The target was a thioredoxin family protein from Bacillaceae.

Target sequence: MIELQPKQWTEFTKQHGVHYVYFYTPLCGTCQLATKMLKVVGEALDVNIFSCNLNFIPEKARQYEIESVPCLTIWRDGTIIEKIYAFHSVQHLYEIIKRYE

Its binding site was formed mainly by loops and helices. On the target, the loop T25 to C28 offered nonpolar side chains at P26 and L27, and a helix presented polar N55 beside aromatic F56. The stretch E67 to V69 exposed backbone for hydrogen bonding, and Q5, K7 and Y85 provided further contacts.

The binder was a 126-residue nanobody, numbered here sequentially along its chain, which met this site with both its framework and its CDR loops.

Starting sequence: QVQLQESGGGLVQAGGSLRLSCAASGSISSGDPMGWYRQAPGKEREFVAGIRSDGRTKYADSVKGRFTISRDNAKNTVYLQMNSLKPEDTAVYYCAVQEVLRPGPGGGVIILGVYWGQGTQVTVSS

Predicted complex (target, then binder):
């Protein structure tokens, strides 16, 4: 999983294709499990999942209407096409991401 | 409106110890997580340690076993005991309070905002 720094955001949003951004904060209790699940899924599908600490960019939470953490977002050509708040299981997340691969 | 005041920074030799304090004042909920971040010259700010109101803690791998975070909920004060300090620990240390609301969608946490302190310099000489 690759941490997305605030200064990288502009270039990130210009990328073509499908990409995945996981929003979290370090002290979010449910984020601990969510992070572990996404690491497993990313390795299983050989997919890069970017992680983003919202404490550094609260304005993105408002701009993209990220209601809570943890949140997995799926992007296509710089636009969010899906937001996932309910992680459920590794299998659930695997099947969601696989649909876009 | 939350104000954070850090103290306890300074110059120390490698292997030494420092204790940082951060007092929060203003409209802070006792349930809001508190913690420490740091920023070394030329680097991005990074998470160091955090503590929830229930006492559960989290540490960055680089400080685990050397740093201990604690909290006095009655005083809204968080402490960072830093032992076995190394030159790479040299940074400005920032206190943070995360204003949250529960529950959020999916059973998560709504992030209302984050408040940062002014920072306190820690310098570890070799």
């Amino acid at each position: 999983m690759i941490e997305l720094q605030p200064k990288q955001w502009t270039e990130f949003t210009k990328q073509h294709g499908v990409h995945y951004v996981y929003f979290y904060t370090p002290l979010c209790g449910t984020c601990q499990l969510a992070t572990k699940m996404l690491k497993v899924v990313g390795e299983a599908l050989d997919v890069n999942i970017f992680s983003c600490n919202l404490n550094f960019i609260p304005e993105k939470a408002r701009q993209y209407e990220i209601e809570s953490v943890p949140c997995l977002t799926i992007w296509r050509d710089g636009t969010i096409i899906e937001k996932i708040y309910a992680f459920h299981s590794v299998q659930h997340l695997y099947e969601i991401i696989k649909r876009y691969e | 409106q939350v104000q954070l005041q850090e103290s306890g920074g300074g110059l120390v030799q490698a292997g030494g110890s420092l204790r940082l304090s951060c007092a929060a004042s203003g409209s802070i909920s006792s349930g809001d997580p508190m913690g420490w971040y740091r920023q070394a010259p030329g680097k991005e700010r990074e998470f160091v340690a955090g503590i929830r109101s229930d006492g559960r803690t989290k540490y960055a791998d680089s400080v685990k076993g050397r740093f201990t975070i604690s909290r006095d909920n009655a005083k809204n004060t968080v402490y960072l005991q830093m032992n076995s300090l190394k030159p790479e620990d040299t940074a400005v240390y920032y206190c943070a309070v995360q204003e949250v609301l529960r529950p959020g969608p999916g059973g998560g946490v709504i992030i209302l905002g984050v408040y940062w302190g002014q920072g306190t310099q820690v310098t570890v000489s070799s």

All structures and outcomes here were computed, and none was tested by experiment. Each design was made from, and compared with, the best one so far, called the parent.

## Design 1: G108N

G108, in the binder's CDR3, only grazed target T30, V69 and P70. For G108N, the prediction was essentially no change from the parent, and the mutation was not kept. The asparagine lay against target V69 and hydrogen-bonded to S68 and the backbone of P70 and Y85. Binder P105, however, lost its hold on target E67, S68 and Y85, so gains and losses may have cancelled.

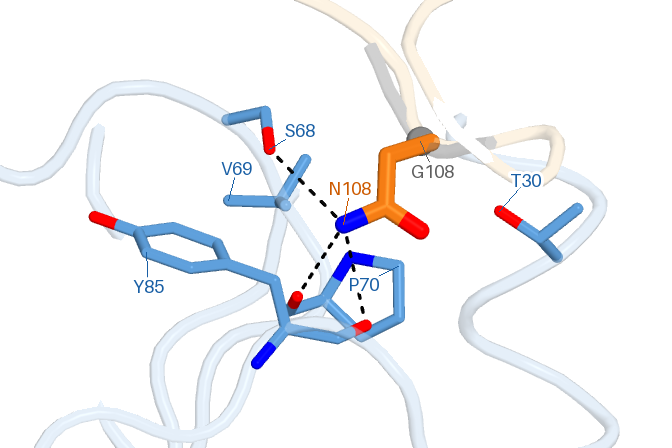
G108N near target T30, S68, V69, P70 and Y85, with the old side chain in gray, the new one in orange and target residues in blue. Here and below, any dashes link polar atoms that lie close in one sampled model; the text goes by what most predictions agree on, which may be fewer bonds.

## Design 2: G106K

G106, also in CDR3, made glancing contact with target Y85 and A86. Variant G106K was modelled as a compromised binder and was set aside. Its placement on the target was too uncertain to reveal contacts, though a long, charged side chain may have been hard to accommodate here.

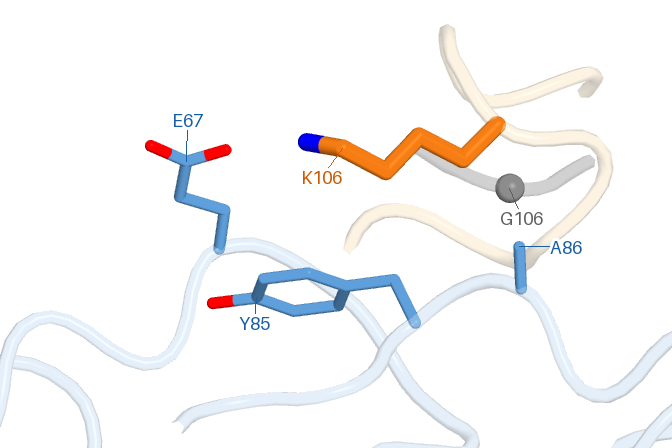
G106K beside target E67, Y85 and A86.

## Design 3: P105S, V109F and V114T

Three CDR3 residues changed together. Binder P105 had rested on target E67 and Y85, with a backbone hydrogen bond to S68. Binder V109 had paired backbones with target V69, and binder V114 had leaned on target N55.

What these mutations did to predicted binding was reduce it greatly, and the parent stayed. No reliable complex emerged, and the loss could not be assigned to any one of them.

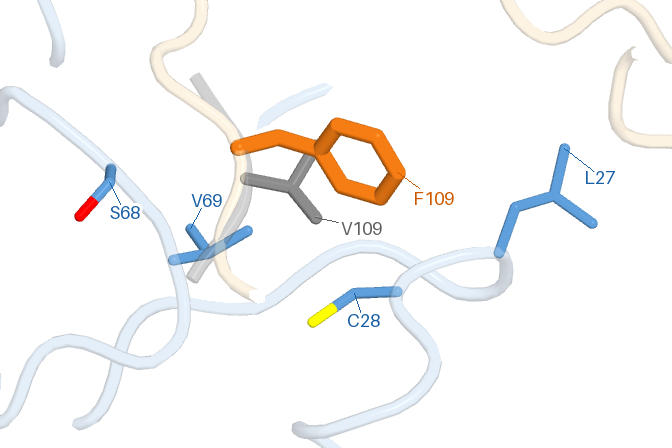
V109F with target L27, C28, S68 and V69.

## Design 4: V114G

This mutation removed the binder side chain that lay against target N55. With V114G, the nanobody was predicted to bind far more loosely, so valine was retained. The variant had no dependable bound structure. Glycine offers little packing surface and frees the backbone, and either effect could have unsettled this end of CDR3.

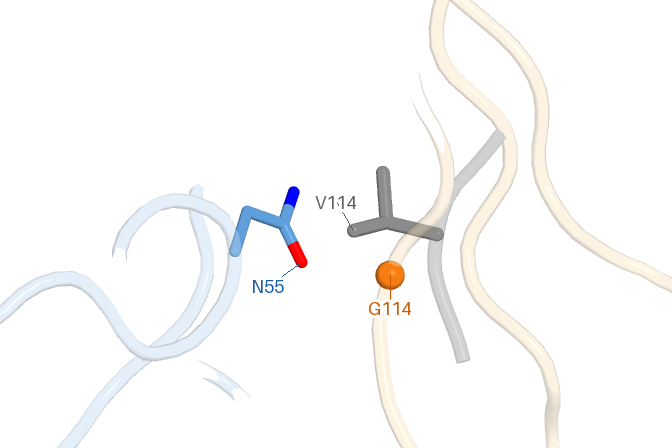
V114G next to target N55.

## Design 5: K58E, G108S and I110T

In the binder's CDR2, K58 had sat against target P26. In CDR3, G108 had skimmed target T30, V69 and P70, while binder I110 had brushed target E67 and S68.

The thing to know about this combination was that it greatly weakened the modelled interaction. It was discarded, and without a trustworthy structure, contacts could not show which mutation mattered.

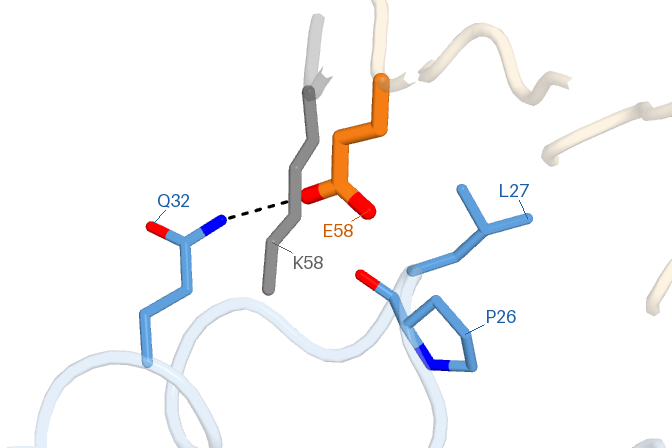
K58E with target P26, L27 and Q32.

## Design 6: K58E

Here K58E came alone, reversing the charge of the binder side chain beside target P26. The computed result was a regression from the parent, and lysine stayed. The binding geometry was unresolved, but glutamate may have lacked the reach or charge that suited this spot. The loss was smaller than in design 5, suggesting that G108S, I110T or both had added to the damage in that setting.

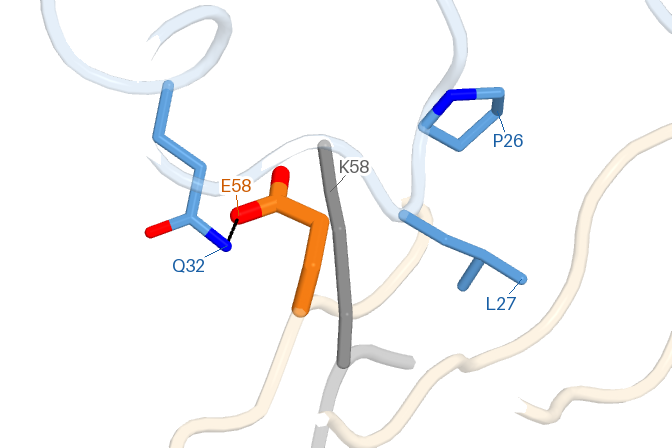
The single mutation K58E near target P26, L27 and Q32.

## Design 7: G104Y

G104 in CDR3 had only faint contact with target S68. In the prediction, G104Y behaved as a severely compromised binder and was dropped. It could not be placed with confidence. Glycine allows backbone angles that other residues resist, so tyrosine may have distorted the loop, or simply lacked room.

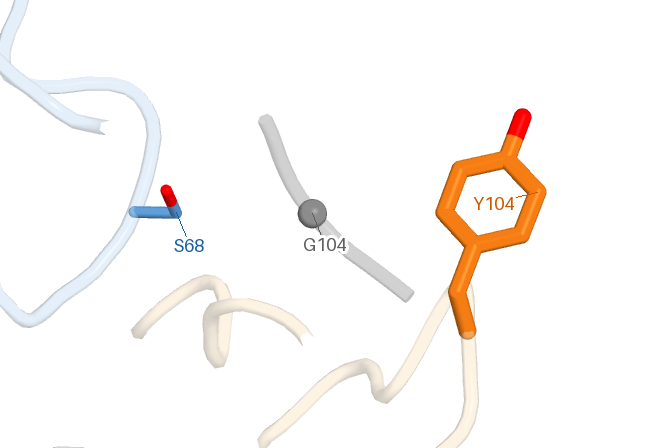
G104Y near target S68, with the variant laid onto the parent's pose.

## Design 8: Q98E

Q98, near the start of CDR3, had hydrogen-bonded to target T25 and N55 and rested against T25. What Q98E did to predicted binding was improve it greatly, and this design became the parent.

The glutamate gave up target T25, kept a hydrogen bond to N55, and fitted against L27 and N55. Elsewhere, binder Y37 gained a hydrogen bond to target N53, and binder I111 reached target L54. Glutamate is about the size of glutamine, and its carboxylate is a good acceptor for an asparagine amide, so it may have helped seat the surrounding interface.

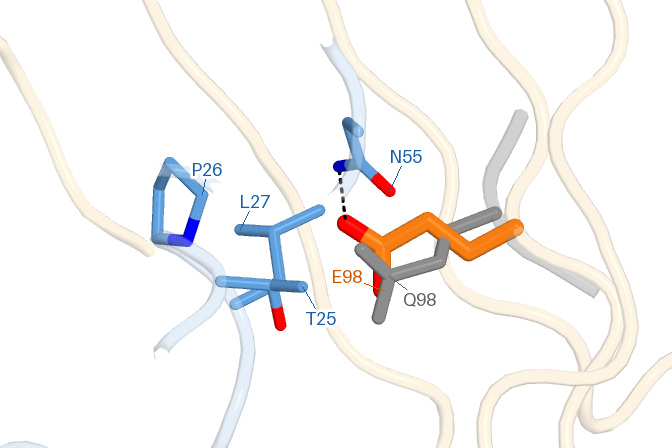
Q98E among target T25, P26, L27 and N55.

## Design 9: G108N, I110T and I111L

In CDR3, G108 had lightly touched target T30, V69 and P70, as binder I110 had target E67 and S68. Binder I111 had nestled against target T25, L54 and V69. With all three mutations, the nanobody was expected to bind much like the parent, which remained in place.

N108 repeated its contacts from design 1, T110 hydrogen-bonded to the backbone of target E67, and binder L111 kept only target L54. The backbone of binder G107 gained a hydrogen bond to target T30, but binder P105 left target E67 and Y85. Again, the loop seemed to trade one set of contacts for another.

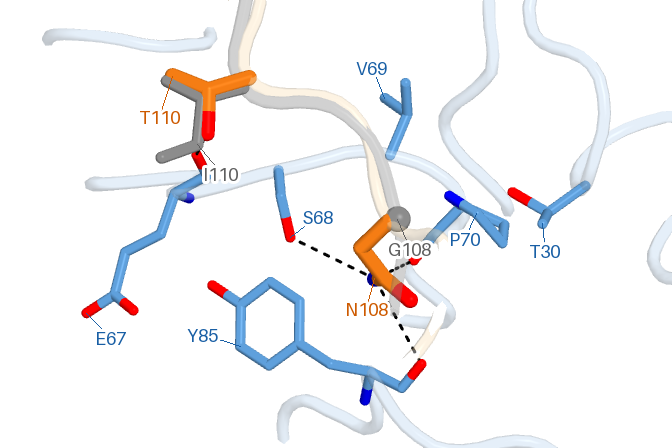
G108N and I110T with target T30, E67, S68, V69, P70 and Y85.

## Design 10: P33L

P33, in CDR1, lay against target L27. The point about P33L was that it weakened the predicted interaction, so it was not carried forward. Leucine still met target L27, but binder K58, E98 and I111 lost their packing against target P26, L27 and L54, respectively. The larger, more flexible residue may have shifted how the binder sat.

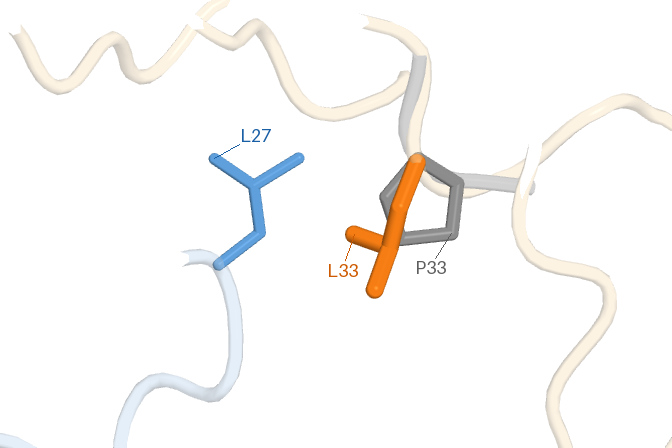
P33L beside target L27.

## Design 11: K58R, P105Y and G108S

Binder K58 had contacted target P26, binder P105 had lain on target E67 and Y85, and binder G108 had just reached target T30, V69 and P70. The three mutations gave a predicted step back from the parent and were rejected.

The arginine hydrogen-bonded to the backbone of target P26 and touched Q32. The tyrosine found no lasting partner, and the serine only brushed target T30, S68 and V69. Binder F47 also lost target L27, and binder I111 lost target L54. Lost packing may have outweighed the new hydrogen bond, though no mutation could be singled out.

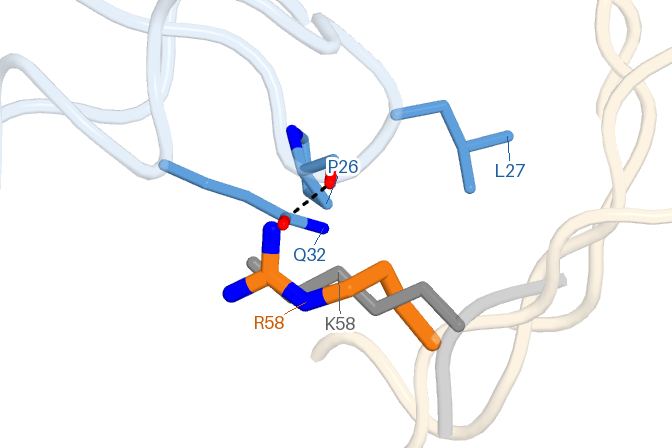
K58R with target P26, L27 and Q32.

## Design 12: R56M, E98K and P105S

R56 in CDR2 had no consistent contact with the target. Binder E98 had engaged target L27 and N55, and binder P105 had touched target E67 and Y85. The variant was modelled as a much poorer binder and was abandoned. No credible complex was obtained. Reversing the charge at binder position 98 was a plausible cause, given design 8, but its effect was not isolated.

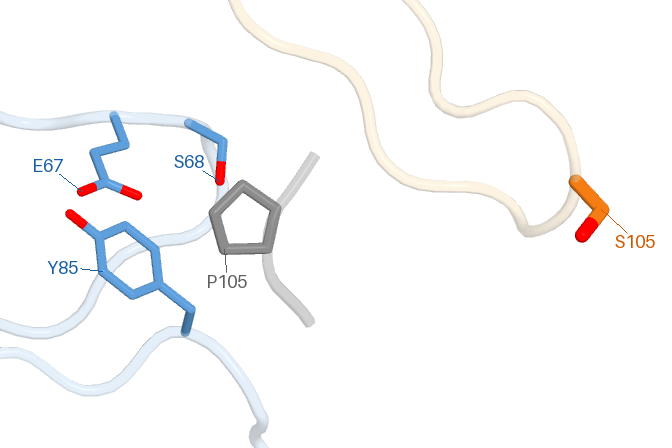
P105S near target E67, S68 and Y85, with the variant laid onto the parent's pose.

## Design 13: G106T, I110T and I111L

Within CDR3, G106 had grazed target Y85 and A86. Binder I110 had skimmed target E67 and S68, and binder I111 had pressed against target T25, L54 and V69. With these mutations the nanobody was predicted to bind more tightly, and it became the new parent.

Binder T106 settled against target Y85, binder T110 hydrogen-bonded to the backbone of target E67, and binder L111 met target L54 and P58. In exchange, binder F47 and E98 lost target L27, and binder P105 lost target Y85.

Design 9 had carried I110T and I111L without a gain, which pointed to having G106T in place of G108N as the difference. Compact, uncharged threonine may have fitted beside the target's tyrosine where lysine had not, although G106T was never tried alone.

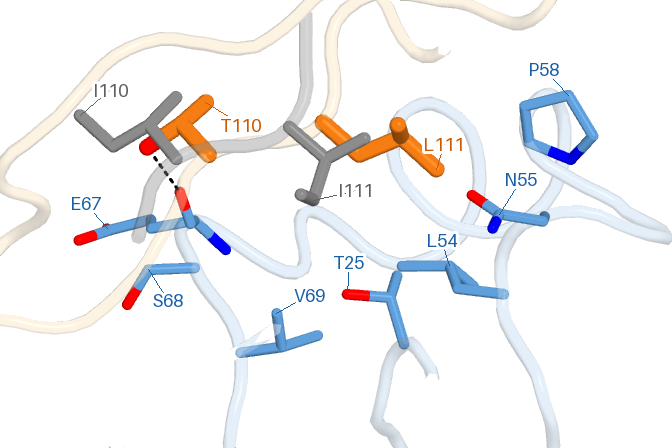
I111L and I110T with target T25, L54, N55, P58, E67, S68 and V69.

## Design 14: G31I

G31, in CDR1, made no persistent contact with the target. The thing to know about G31I was that it strengthened the computed interaction, making this design the parent.

Isoleucine made no persistent contact either. Binder F47 and K58 gained target L27, and binder W116 gained target N55, while binder L111 lost target P58. The benefit was presumably indirect, perhaps through a less flexible CDR1.

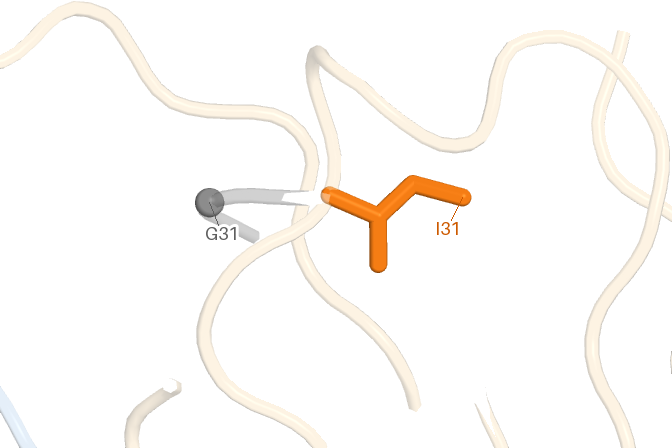
G31I, with the old binder laid onto the new pose and no target residue close enough to draw.

## Design 15: E99R

E99 followed E98 in CDR3 but had no regular partner on the target. What E99R did to expected binding was reduce it sharply, so glutamate was kept. Arginine found no partner either, while binder K58 lost target L27 and binder T106 lost a hydrogen bond to target S68. These changes hardly explained so large a drop. The charge reversal may have disturbed the loop's own structure.

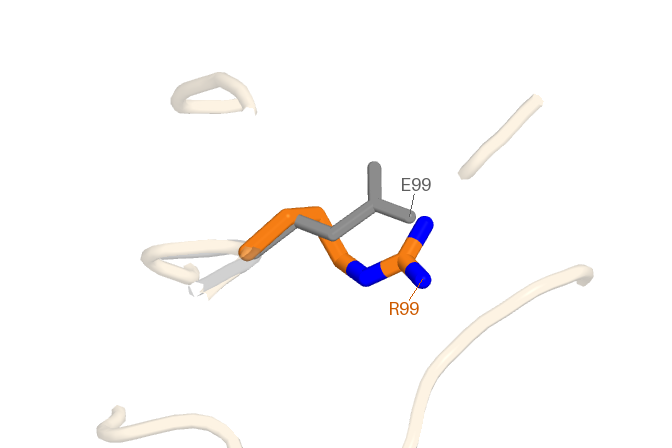
E99R, with no target residue near enough to be shown.

## Design 16: R52P

R52, in CDR2, rested on target L27. With R52P, the nanobody was predicted to bind far more loosely, and the parent stood.

Proline still touched target L27, and binder E98 gained packing and a hydrogen bond with target T25. Binder K58 exchanged its packing against target P26 and L27 for a hydrogen bond to the P26 backbone, and binder T106 lost its bond to target S68. Proline restricts the backbone and lacks an amide hydrogen, so it may have distorted CDR2.

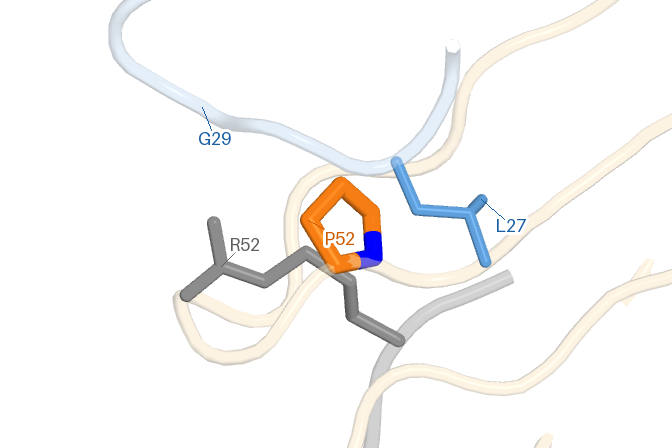
R52P beside target L27 and G29.

## The final design and what the target favored

Design 14 was the best overall. It carried G31I, Q98E, G106T, I110T and I111L, and was predicted to bind far better than the starting nanobody.

Final sequence: QVQLQESGGGLVQAGGSLRLSCAASGSISSIDPMGWYRQAPGKEREFVAGIRSDGRTKYADSVKGRFTISRDNAKNTVYLQMNSLKPEDTAVYYCAVEEVLRPGPTGGVTLLGVYWGQGTQVTVSS

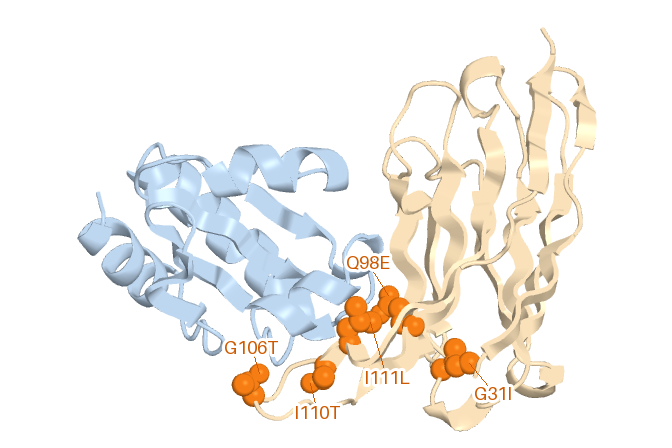
The final complex, with the target in pale blue, the binder in pale orange and side chains that differ from the start as orange spheres.

Around target N55 and F56, the predictions favored hydrogen bonds surrounded by close packing. Glutamate at binder position 98 gave the largest gain, alongside the binder's aliphatic L111 and V114 and aromatic Y37 and W116. Binder R45 also lay against target F56, and binder E44 formed a salt bridge with target K7, though no framework position was varied.

At target P26 and L27, the favored binder surface combined the rings of P33 and F47 with the long side chains of R52 and K58. Along target E67 to V69 and Y85, it paired the backbone of binder V109 with the target's and placed small, hydrogen-bonding threonines at binder positions 106 and 110, which were adopted together with L111. Away from direct contact, isoleucine was preferred to glycine at binder position 31.

The predictions argued against reversing the binder's charge at 58 or 99, and possibly at 98. They also disfavored leucine at 33, proline at 52, tyrosine at 104, lysine at 106 and glycine at 114. New hydrogen bonds were no guarantee of better predicted binding when they came at the cost of existing packing.